# Side-chain preferences of a minibinder for an ArsR family regulator

The target is a bacterial transcriptional regulator of the ArsR family. The site considered here is a largely helical, hydrophobic surface, formed by segments near both ends of its chain. An 85-residue minibinder lays two helices across it.

Target sequence: MDQELAIEAFAALAQDSRLAIFRLLVREGPGGLPVGEISRQLSIVPSTLSGHLGVLKRARLLKSTRHKREIHYAANLGAMSDLLRFMLEDCCNGRVENCGEIVSLLKSG

Starting binder sequence: MPSARRELRKIFKEFAEHMPKRFKKLLRKYLKKSGGGRDTKKTARNMAKGFKALYLMFSDEGDDDDDDDDDIEDFFDDLDDLIDS

Modelled complex:
Amino acid sequence: MDQELAIEAFAALAQDSRLAIFRLLVREGPGGLPVGEISRQLSIVPSTLSGHLGVLKRARLLKSTRHKREIHYAANLGAMSDLLRFMLEDCCNGRVENCGEIVSLLKSG
Amino acid sequence: MPSARRELRKIFKEFAEHMPKRFKKLLRKYLKKSGGGRDTKKTARNMAKGFKALYLMFSDEGDDDDDDDDDIEDFFDDLDDLIDS
Repeated sequence: MDQELAIEAFAALAQDSRLAIFRLLVREGPGGLPVGEISRQLSIVPSTLSGHLGVLKRARLLKSTRHKREIHYAANLGAMSDLLRFMLEDCCNGRVENCGEIVSLLKSG
Repeated sequence: MPSARRELRKIFKEFAEHMPKRFKKLLRKYLKKSGGGRDTKKTARNMAKGFKALYLMFSDEGDDDDDDDDDIEDFFDDLDDLIDS
């Protein structure tokens, strides 16, 4: 993950509705939710929700999958892991003393 | 196998003291590179707001310590000062 993608990810979470969507989908897990269910649970009208989902997907915070005739959105937790690694490794400027080893051990699961 | 969310929470808890400091370094580098104009400050505020949202999302899932809340509030105040300086 590069710096421009990291900036975009943080900016995408800087809006109350987008944060609520992301939190819901993180809690829901890898299966995600169809758009209508997100709209219902958060009381966000579909046209507004579509815009927010687009911003989050362009920032790589969500993934979409087709399940028959529905689109499901799920949190992209792999991208979140990459963002956290970017924060620890690139900001450390290659100083990977305890940070690098600990991150490697935690990824063994 | 633990879920990816649980693994992210473990990583966050293990490095929580480093995450705010590293984010501030990223923000300081961005402000310096971009010359401090109004669009730059707006982007920096959005970055800080997004980081705060993410930080609080993962910290709420762990056991909370009374002493840590004061430190994180000081950090976000420092970010506001950095952006407005």

All structures and binding effects described here are computed, and experiments might show something different.

In the starting model, the binder's first helix runs from target Leu77 and Leu106, past Met87, to Ile7. Its second helix mainly covers the target's N-terminal region, from Ile7 to Arg23. Each mutant is made from the running best, initially the starting design, and compared with it.

## The hydrophobic faces of the two helices

The first mutant has leucine in place of Ala4, arginine in place of Met19 and aspartate in place of Arg22, and the predicted consequence is a loss of binding. It cannot be placed reliably on the target. Binder Met19 originally lies against target Leu84, Met87 and Leu88, where a charge is probably costly to bury, although no edit is tested alone.

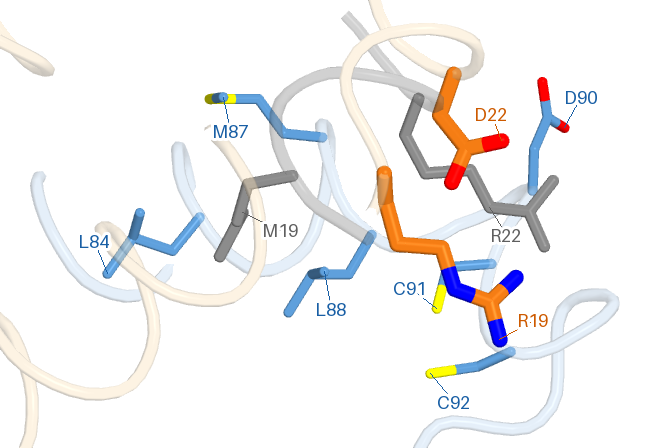
Arginine in place of binder Met19 and aspartate in place of Arg22 near target Met87, Leu88 and Asp90, with old side chains gray, new ones orange and target residues blue. These views use one predicted model apiece and draw its polar contacts as dashes; the text counts only contacts that most of the models share.

A binder carrying glycine in place of Leu8 and isoleucine in place of Met47 underperforms the running best in predicted binding. No dependable complex emerges. Binder Leu8 had reached target Leu77, Met80, Ser81 and Leu84, and glycine presumably leaves that space empty. Any effect at binder position 47, beside target Ile7, cannot be separated from this.

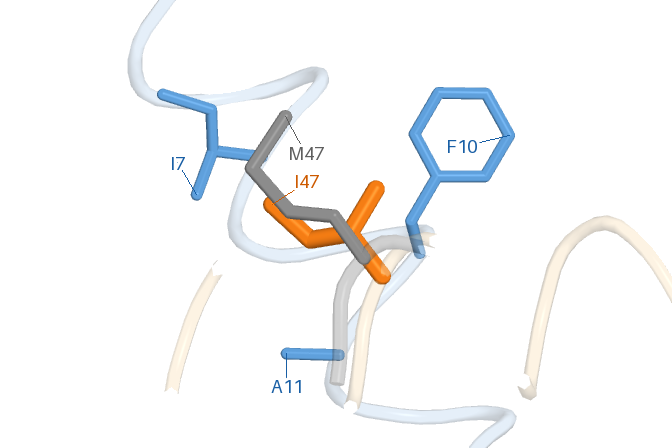
Isoleucine in place of binder Met47, overlaid on the earlier pose near target Ile7, Phe10 and Ala11.

Given methionine in place of Phe15, glutamate in place of Tyr30 and aspartate in place of Phe51, modelled binding drops. The binder's position becomes uncertain. Its original rings rest on target Leu88 and Ile102, on Ile7 and on Phe10, respectively, and carboxylates seem poor partners for such nonpolar surfaces.

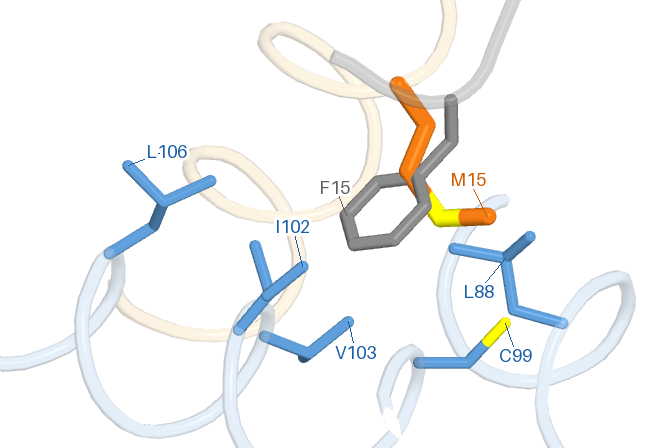
Methionine in place of binder Phe15, overlaid on the earlier pose near target Leu88 and Ile102.

Our calculations indicate that serine in place of Leu8, glutamate in place of Phe23 and isoleucine in place of Met57 disfavor complex formation. Without a trustworthy pose, only the old contacts offer clues. Binder Phe23 had covered target Phe10 and Met87, and making both it and binder Leu8 polar probably matters more than the hydrophobic exchange beside target Phe22 and Arg23. The starting design remains the running best.

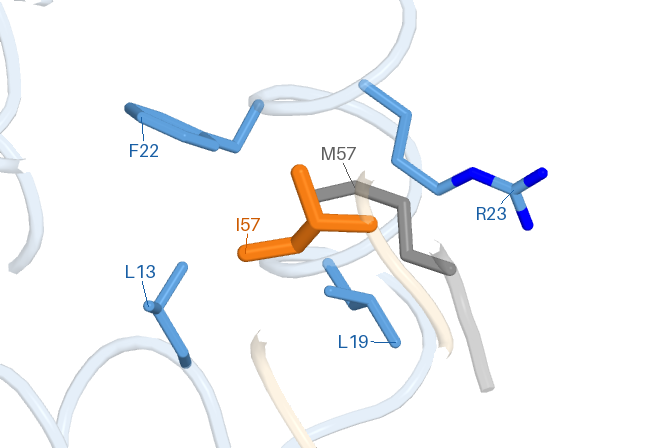
Isoleucine in place of binder Met57, near target Leu19, Phe22 and Arg23.

## The first helix and the target's C-terminal end

If tyrosine is put in place of Arg5 and arginine in place of Glu7, binding is expected to go up greatly. Binder Tyr5 keeps the contact with target Val26, offering it a broad ring in exchange for a charged chain. Binder Arg7 only grazes target Leu105 and Ser108, much as the glutamate grazed Gly109.

Farther away, binder Arg22 gains a salt bridge to target Asp90 and a hydrogen bond to the backbone of target Met87. Binder Pro2 meets target Gly29, while binder Ala4 leaves target Leu77. The whole helix may sit better, though neither edit can be credited alone. Both are carried forward.

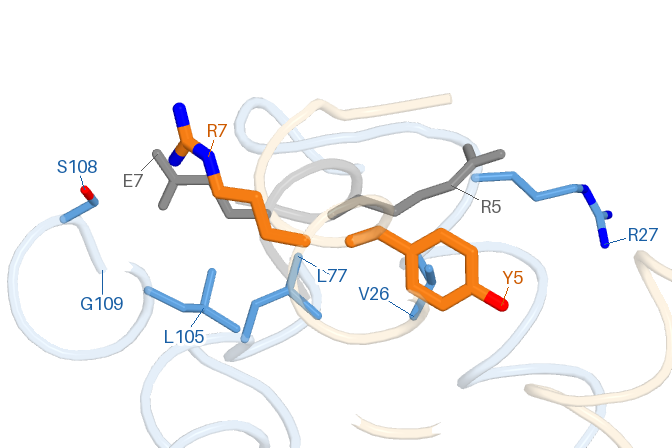
Tyrosine in place of binder Arg5 and arginine in place of Glu7, near target Val26, Leu105 and Ser108.

Valine in place of Ile11, phenylalanine in place of Glu14 and leucine in place of Met19 bring a predicted gain in complex formation. Binder Glu14 had sat close to the like charge of target Glu101, whereas Phe14 rests on target Ile102, plausibly trading repulsion for hydrophobic burial. Binder Val11 touches target Ile102, Leu105 and Leu106, and binder Leu19 reaches target Leu84 as well as Leu88. Binder Phe15 also picks up target Cys91 and Val103. All three edits enter the running best.

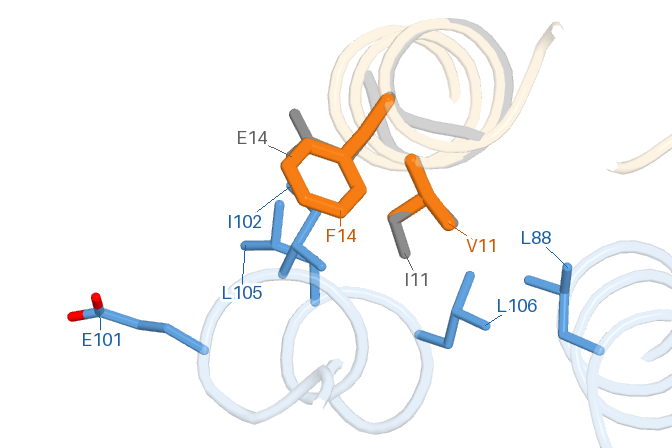
Valine in place of binder Ile11 and phenylalanine in place of Glu14, near target Glu101, Ile102 and Leu105.

The mutant with threonine in place of Val11, lysine in place of Tyr30 and valine in place of Met47 falls short of the running best in computed binding. All three positions stay in contact, but binder residues 7, 10 and 11 lose target Leu105. A hydroxyl among the target's aliphatic side chains and a charge beside its Ile7 may both be unfavorable.

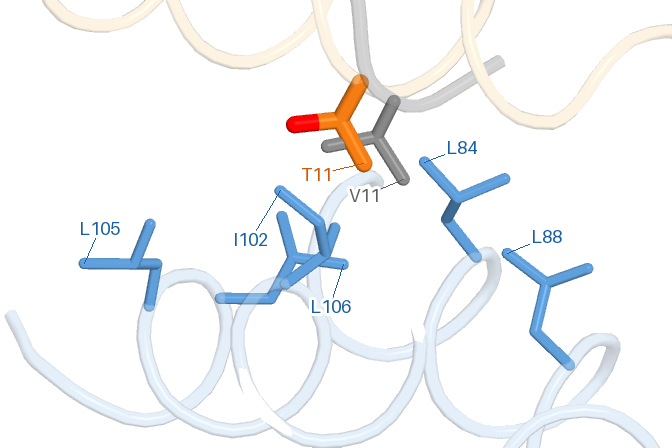
Threonine in place of binder Val11, near target Leu84, Ile102, Leu105 and Leu106.

## Around target Phe10, Met87 and Ile102

With isoleucine in place of Phe14 and histidine in place of Phe51, predicted binding drops sharply. The new residues still meet target Ile102 and Phe10, respectively, but binder Phe15 loses target Cys99 and Val103. The smaller, more polar histidine may cover target Phe10 poorly, and the ring at binder position 14 may have helped seat its neighbor.

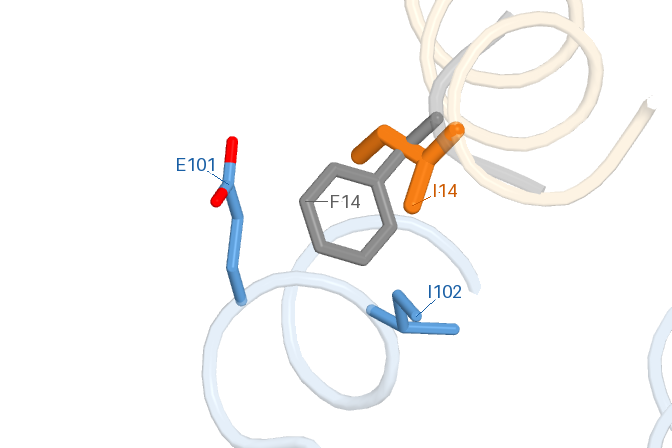
Isoleucine in place of binder Phe14, near target Glu101 and Ile102.

The calculations indicate that threonine in place of Leu26 and tyrosine in place of Phe51 strongly disfavor the complex. Binder Leu26 had spanned target Gln3 and Phe86, whereas the shorter threonine scarcely reaches Phe86. Binder Tyr51 keeps target Phe10 and adds Met87, but perhaps at the cost of burying a hydroxyl.

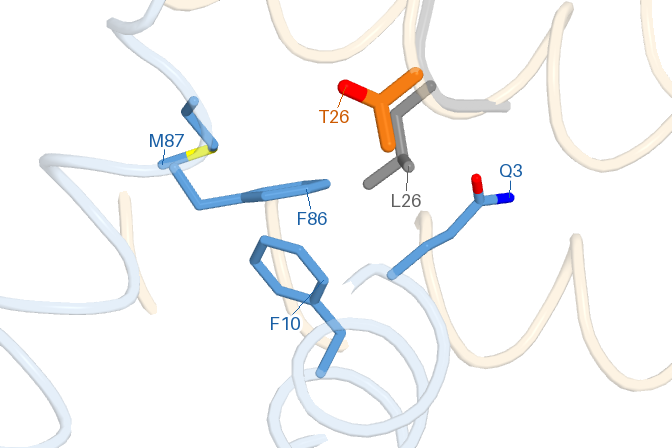
Threonine in place of binder Leu26, near target Gln3 and Phe86.

If the binder takes isoleucine in place of Leu8 and proline in place of Leu26, binding is expected to go down steeply. The model finds no convincing arrangement. Proline lacks the amide hydrogen that helical bonding needs and probably distorts the first helix where it met target Gln3 and Phe86. Isoleucine's different branching may also fit poorly against target Leu77 and Met80.

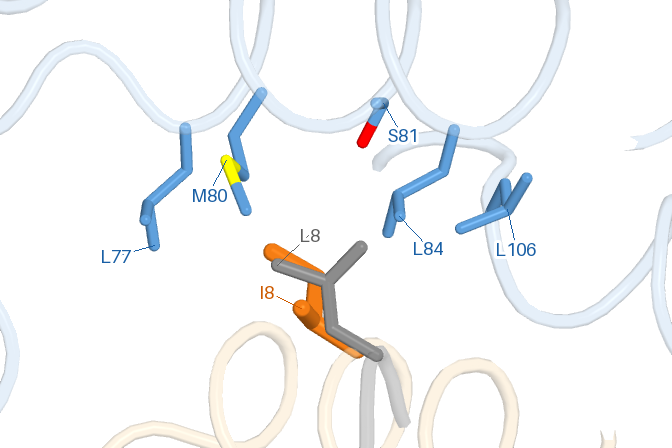
Isoleucine in place of binder Leu8, near target Leu77, Met80 and Ser81.

For lysine in place of Arg22, tyrosine in place of Phe23 and arginine in place of Ala53, the computed consequence is a large loss of binding. The new contacts cannot be assigned. Lysine keeps the charge but may not engage both target Asp90 and the Met87 backbone as arginine does. The other edits bring a hydroxyl toward target Phe10 and a bulky charge toward target Leu19, either of which could interfere.

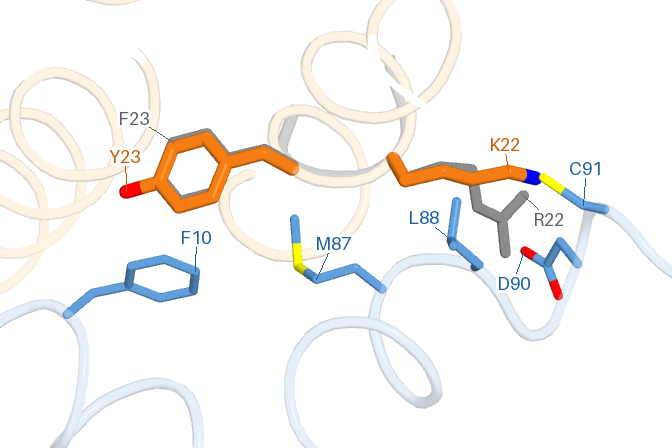
Lysine in place of binder Arg22 and tyrosine in place of Phe23, near target Phe10, Met87 and Asp90.

A binder with tryptophan in place of Phe15, phenylalanine in place of Tyr30 and alanine in place of Gly50 is predicted to bind far less well than the running best. Binder Trp15 lacks the old contacts with target Cys99 and Val103, and binder Leu26 leaves target Gln3 and Phe86, suggesting that added bulk shifts the helix. Binder Phe30 retains target Ile7. New contacts, including binder Ala50 on target Leu13 and a salt bridge from binder Lys49 to target Asp16, do not compensate.

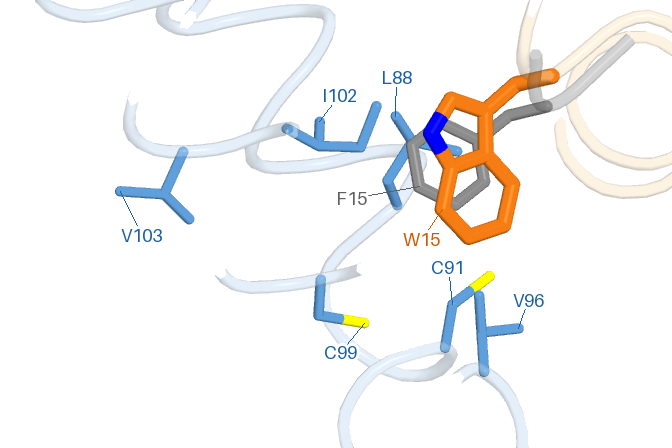
Tryptophan in place of binder Phe15, near target Leu88, Cys99, Ile102 and Val103.

## The patch at target Leu77 and the N-terminal helices

Given asparagine in place of Leu8 and isoleucine in place of Met47, modelled binding falls markedly, and no pose is reliable. A short polar amide seems ill suited to target Leu77 and Met80. However, the earlier glycine mutant also carried binder Ile47, so that edit could contribute to both losses.

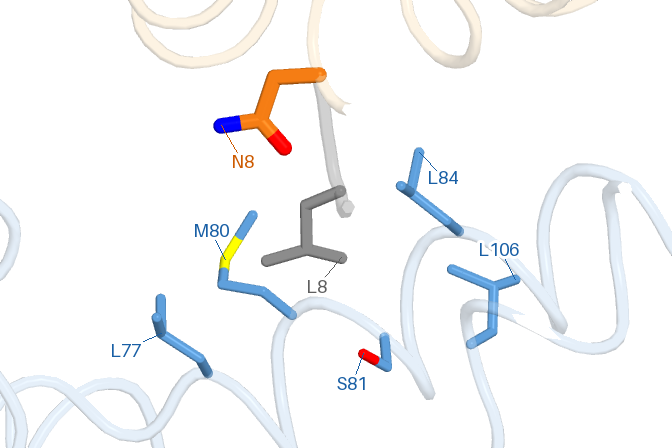
Asparagine in place of binder Leu8, overlaid on the earlier pose near target Leu77, Met80 and Ser81.

By our calculations, phenylalanine in place of Arg7 and tyrosine in place of Asn46 disfavor complex formation. Binder Phe7 adds target Leu77 and Leu106 to its contact with Leu105, and binder Tyr46 stays on target Ala11 and Ala14. Meanwhile, binder Lys10 and Val11 lose target Leu105, and binder Leu8 loses target Ser81. The added packing may therefore come at the expense of neighboring residues.

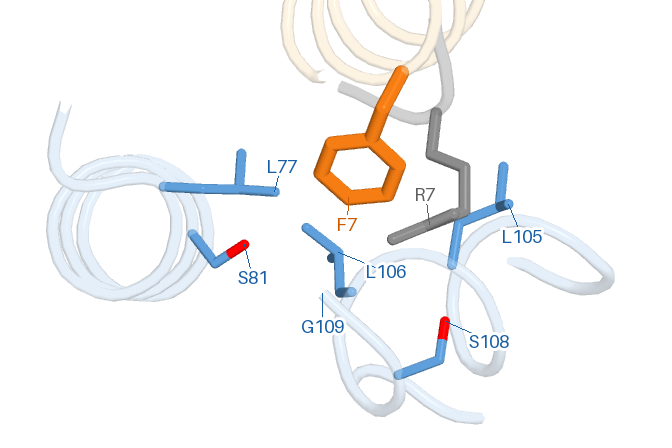
Phenylalanine in place of binder Arg7, near target Leu77, Leu105 and Leu106.

If alanine stands in place of Phe23 and isoleucine in place of Met47, binding is predicted to go down greatly. The complex is again poorly defined. A methyl group could hardly fill the space that the ring occupied against target Phe10 and Met87, though the role of binder Ile47 remains unresolved.

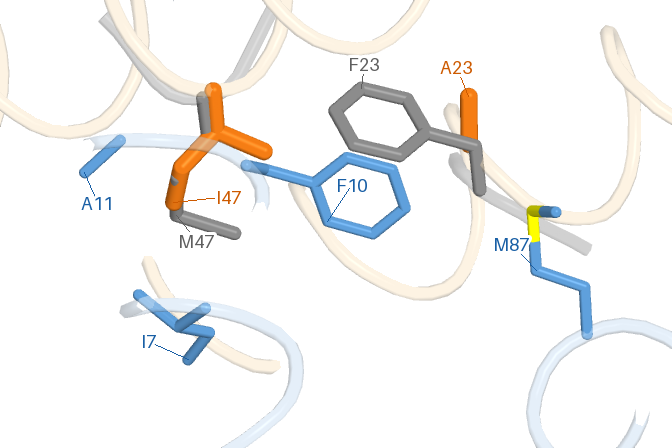
Alanine in place of binder Phe23 and isoleucine in place of Met47, near target Ile7, Phe10 and Met87.

Glutamate in place of Ala4 and glutamine in place of Ser85 yield a computed gain in binding. Binder Glu4 lies against target Leu77, as alanine does in the running best, and adds a hydrogen bond to the backbone of target Gly78. Binder residue 85, in a loop, has no lasting target contact in either form, so the new bond is the likelier explanation. Both edits are kept.

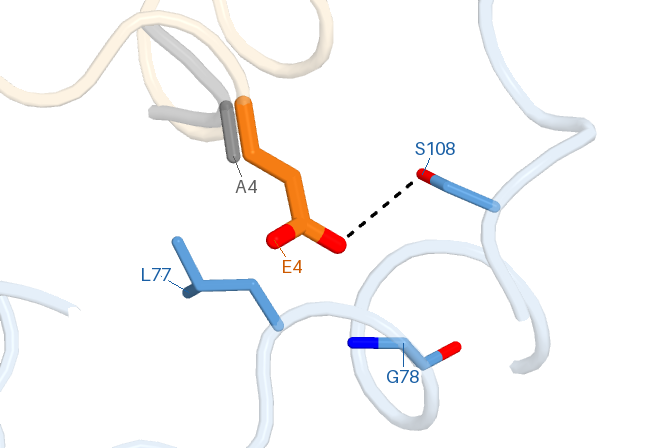
Glutamate in place of binder Ala4, near target Leu77 and Gly78.

The mutant carrying glutamate in place of Met57 and glutamine in place of Asp60 trails this new running best in predicted binding. Binder Glu57 forms a salt bridge with target Arg23 but gives up Phe22, and binder residue 60 loses its marginal contact with that arginine. The hydrogen bond from binder Glu4 also disappears, and binder Leu8 leaves target Leu77 and Ser81. The ion pair apparently cannot repay these losses.

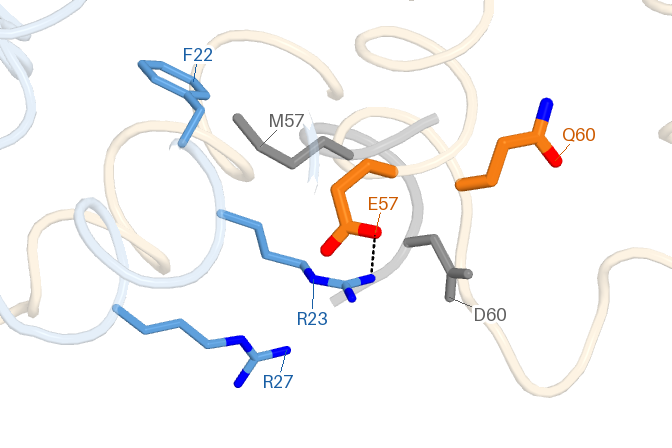
Glutamate in place of binder Met57 and glutamine in place of Asp60, near target Phe22 and Arg23.

With isoleucine in place of Phe15, methionine in place of Asn46 and aspartate in place of Met57, computed binding drops steeply. Binder Ile15 misses target Cys99 and Val103, and binder Met46 misses target Ala14. Binder Asp57 and Glu61 both pair with target Arg23, but position 57 again loses target Phe22, and binder Glu4 its hydrogen bond. Once more, salt bridges appear to be a poor exchange for close packing.

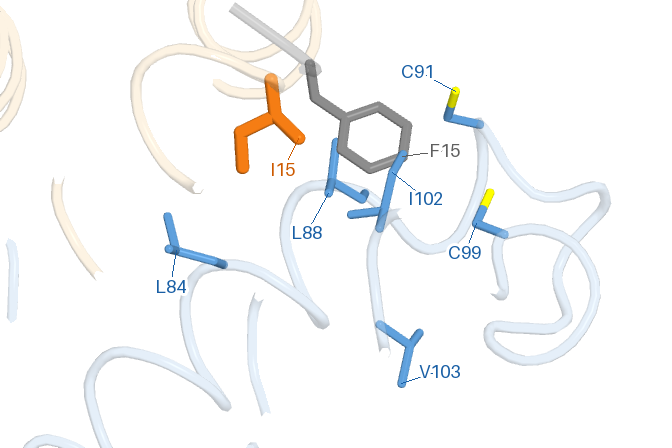
Isoleucine in place of binder Phe15, near target Leu88, Cys99, Ile102 and Val103.

The calculations indicate that lysine in place of Glu4 and tyrosine in place of Phe51 disfavor binding. Binder Lys4 still touches target Leu77 but loses the bond to Gly78, consistent with that backbone needing a hydrogen-bond acceptor. Binder Tyr51 remains on target Phe10, so its contacts do not reveal whether it shares in the loss.

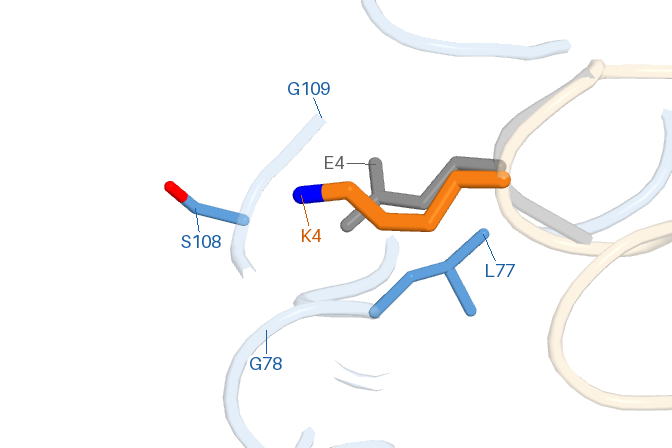
Lysine in place of binder Glu4, near target Leu77 and Gly78.

## The interface as a whole

The best design overall carries Glu4, Tyr5, Arg7, Val11, Phe14, Leu19 and Gln85. It is predicted to bind far better than the starting design, and its interface is modelled with confidence.

Final binder sequence: MPSEYRRLRKVFKFFAEHLPKRFKKLLRKYLKKSGGGRDTKKTARNMAKGFKALYLMFSDEGDDDDDDDDDIEDFFDDLDDLIDQ

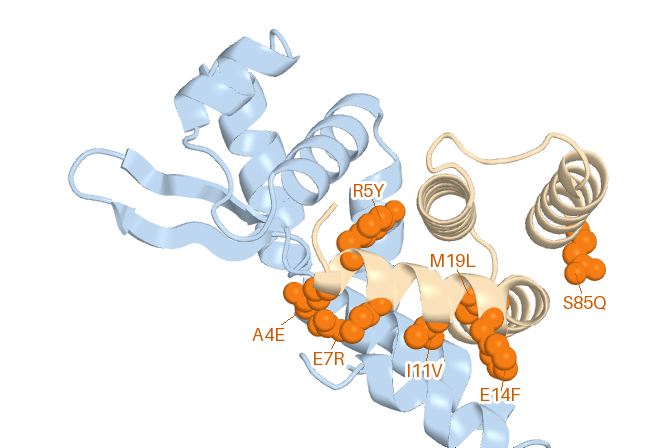
The final complex, with the target pale blue, the binder pale orange and side chains that differ from the start as orange spheres.

Because every mutant combines edits, preferences at single positions remain inferences. The predictions favor a closely fitted hydrophobic core. On the first helix, this means leucine at position 8 against target Leu77 and Met80, and binder Val11, Phe14, Phe15 and Leu19 along the target surface from Leu84 to Leu106. Binder Phe23, Leu26, Phe51 and the unvaried Leu54 surround target Phe10, while binder Met57 covers target Phe22 and Arg23.

Around this core, the predictions favor an acceptor such as glutamate at binder position 4 for the target's Gly78 backbone, and arginine at position 22 for target Asp90 and the Met87 backbone. They also favor the binder pair Tyr5 and Arg7, beside target Val26 and Leu105.

They weigh against charged, polar or undersized replacements in the core, proline within the first helix, and an acid beside target Glu101. Even other aromatic residues appear to be poor substitutes for binder Phe15, Phe23 and Phe51, and an added ring or salt bridge is best avoided where it displaces existing packing.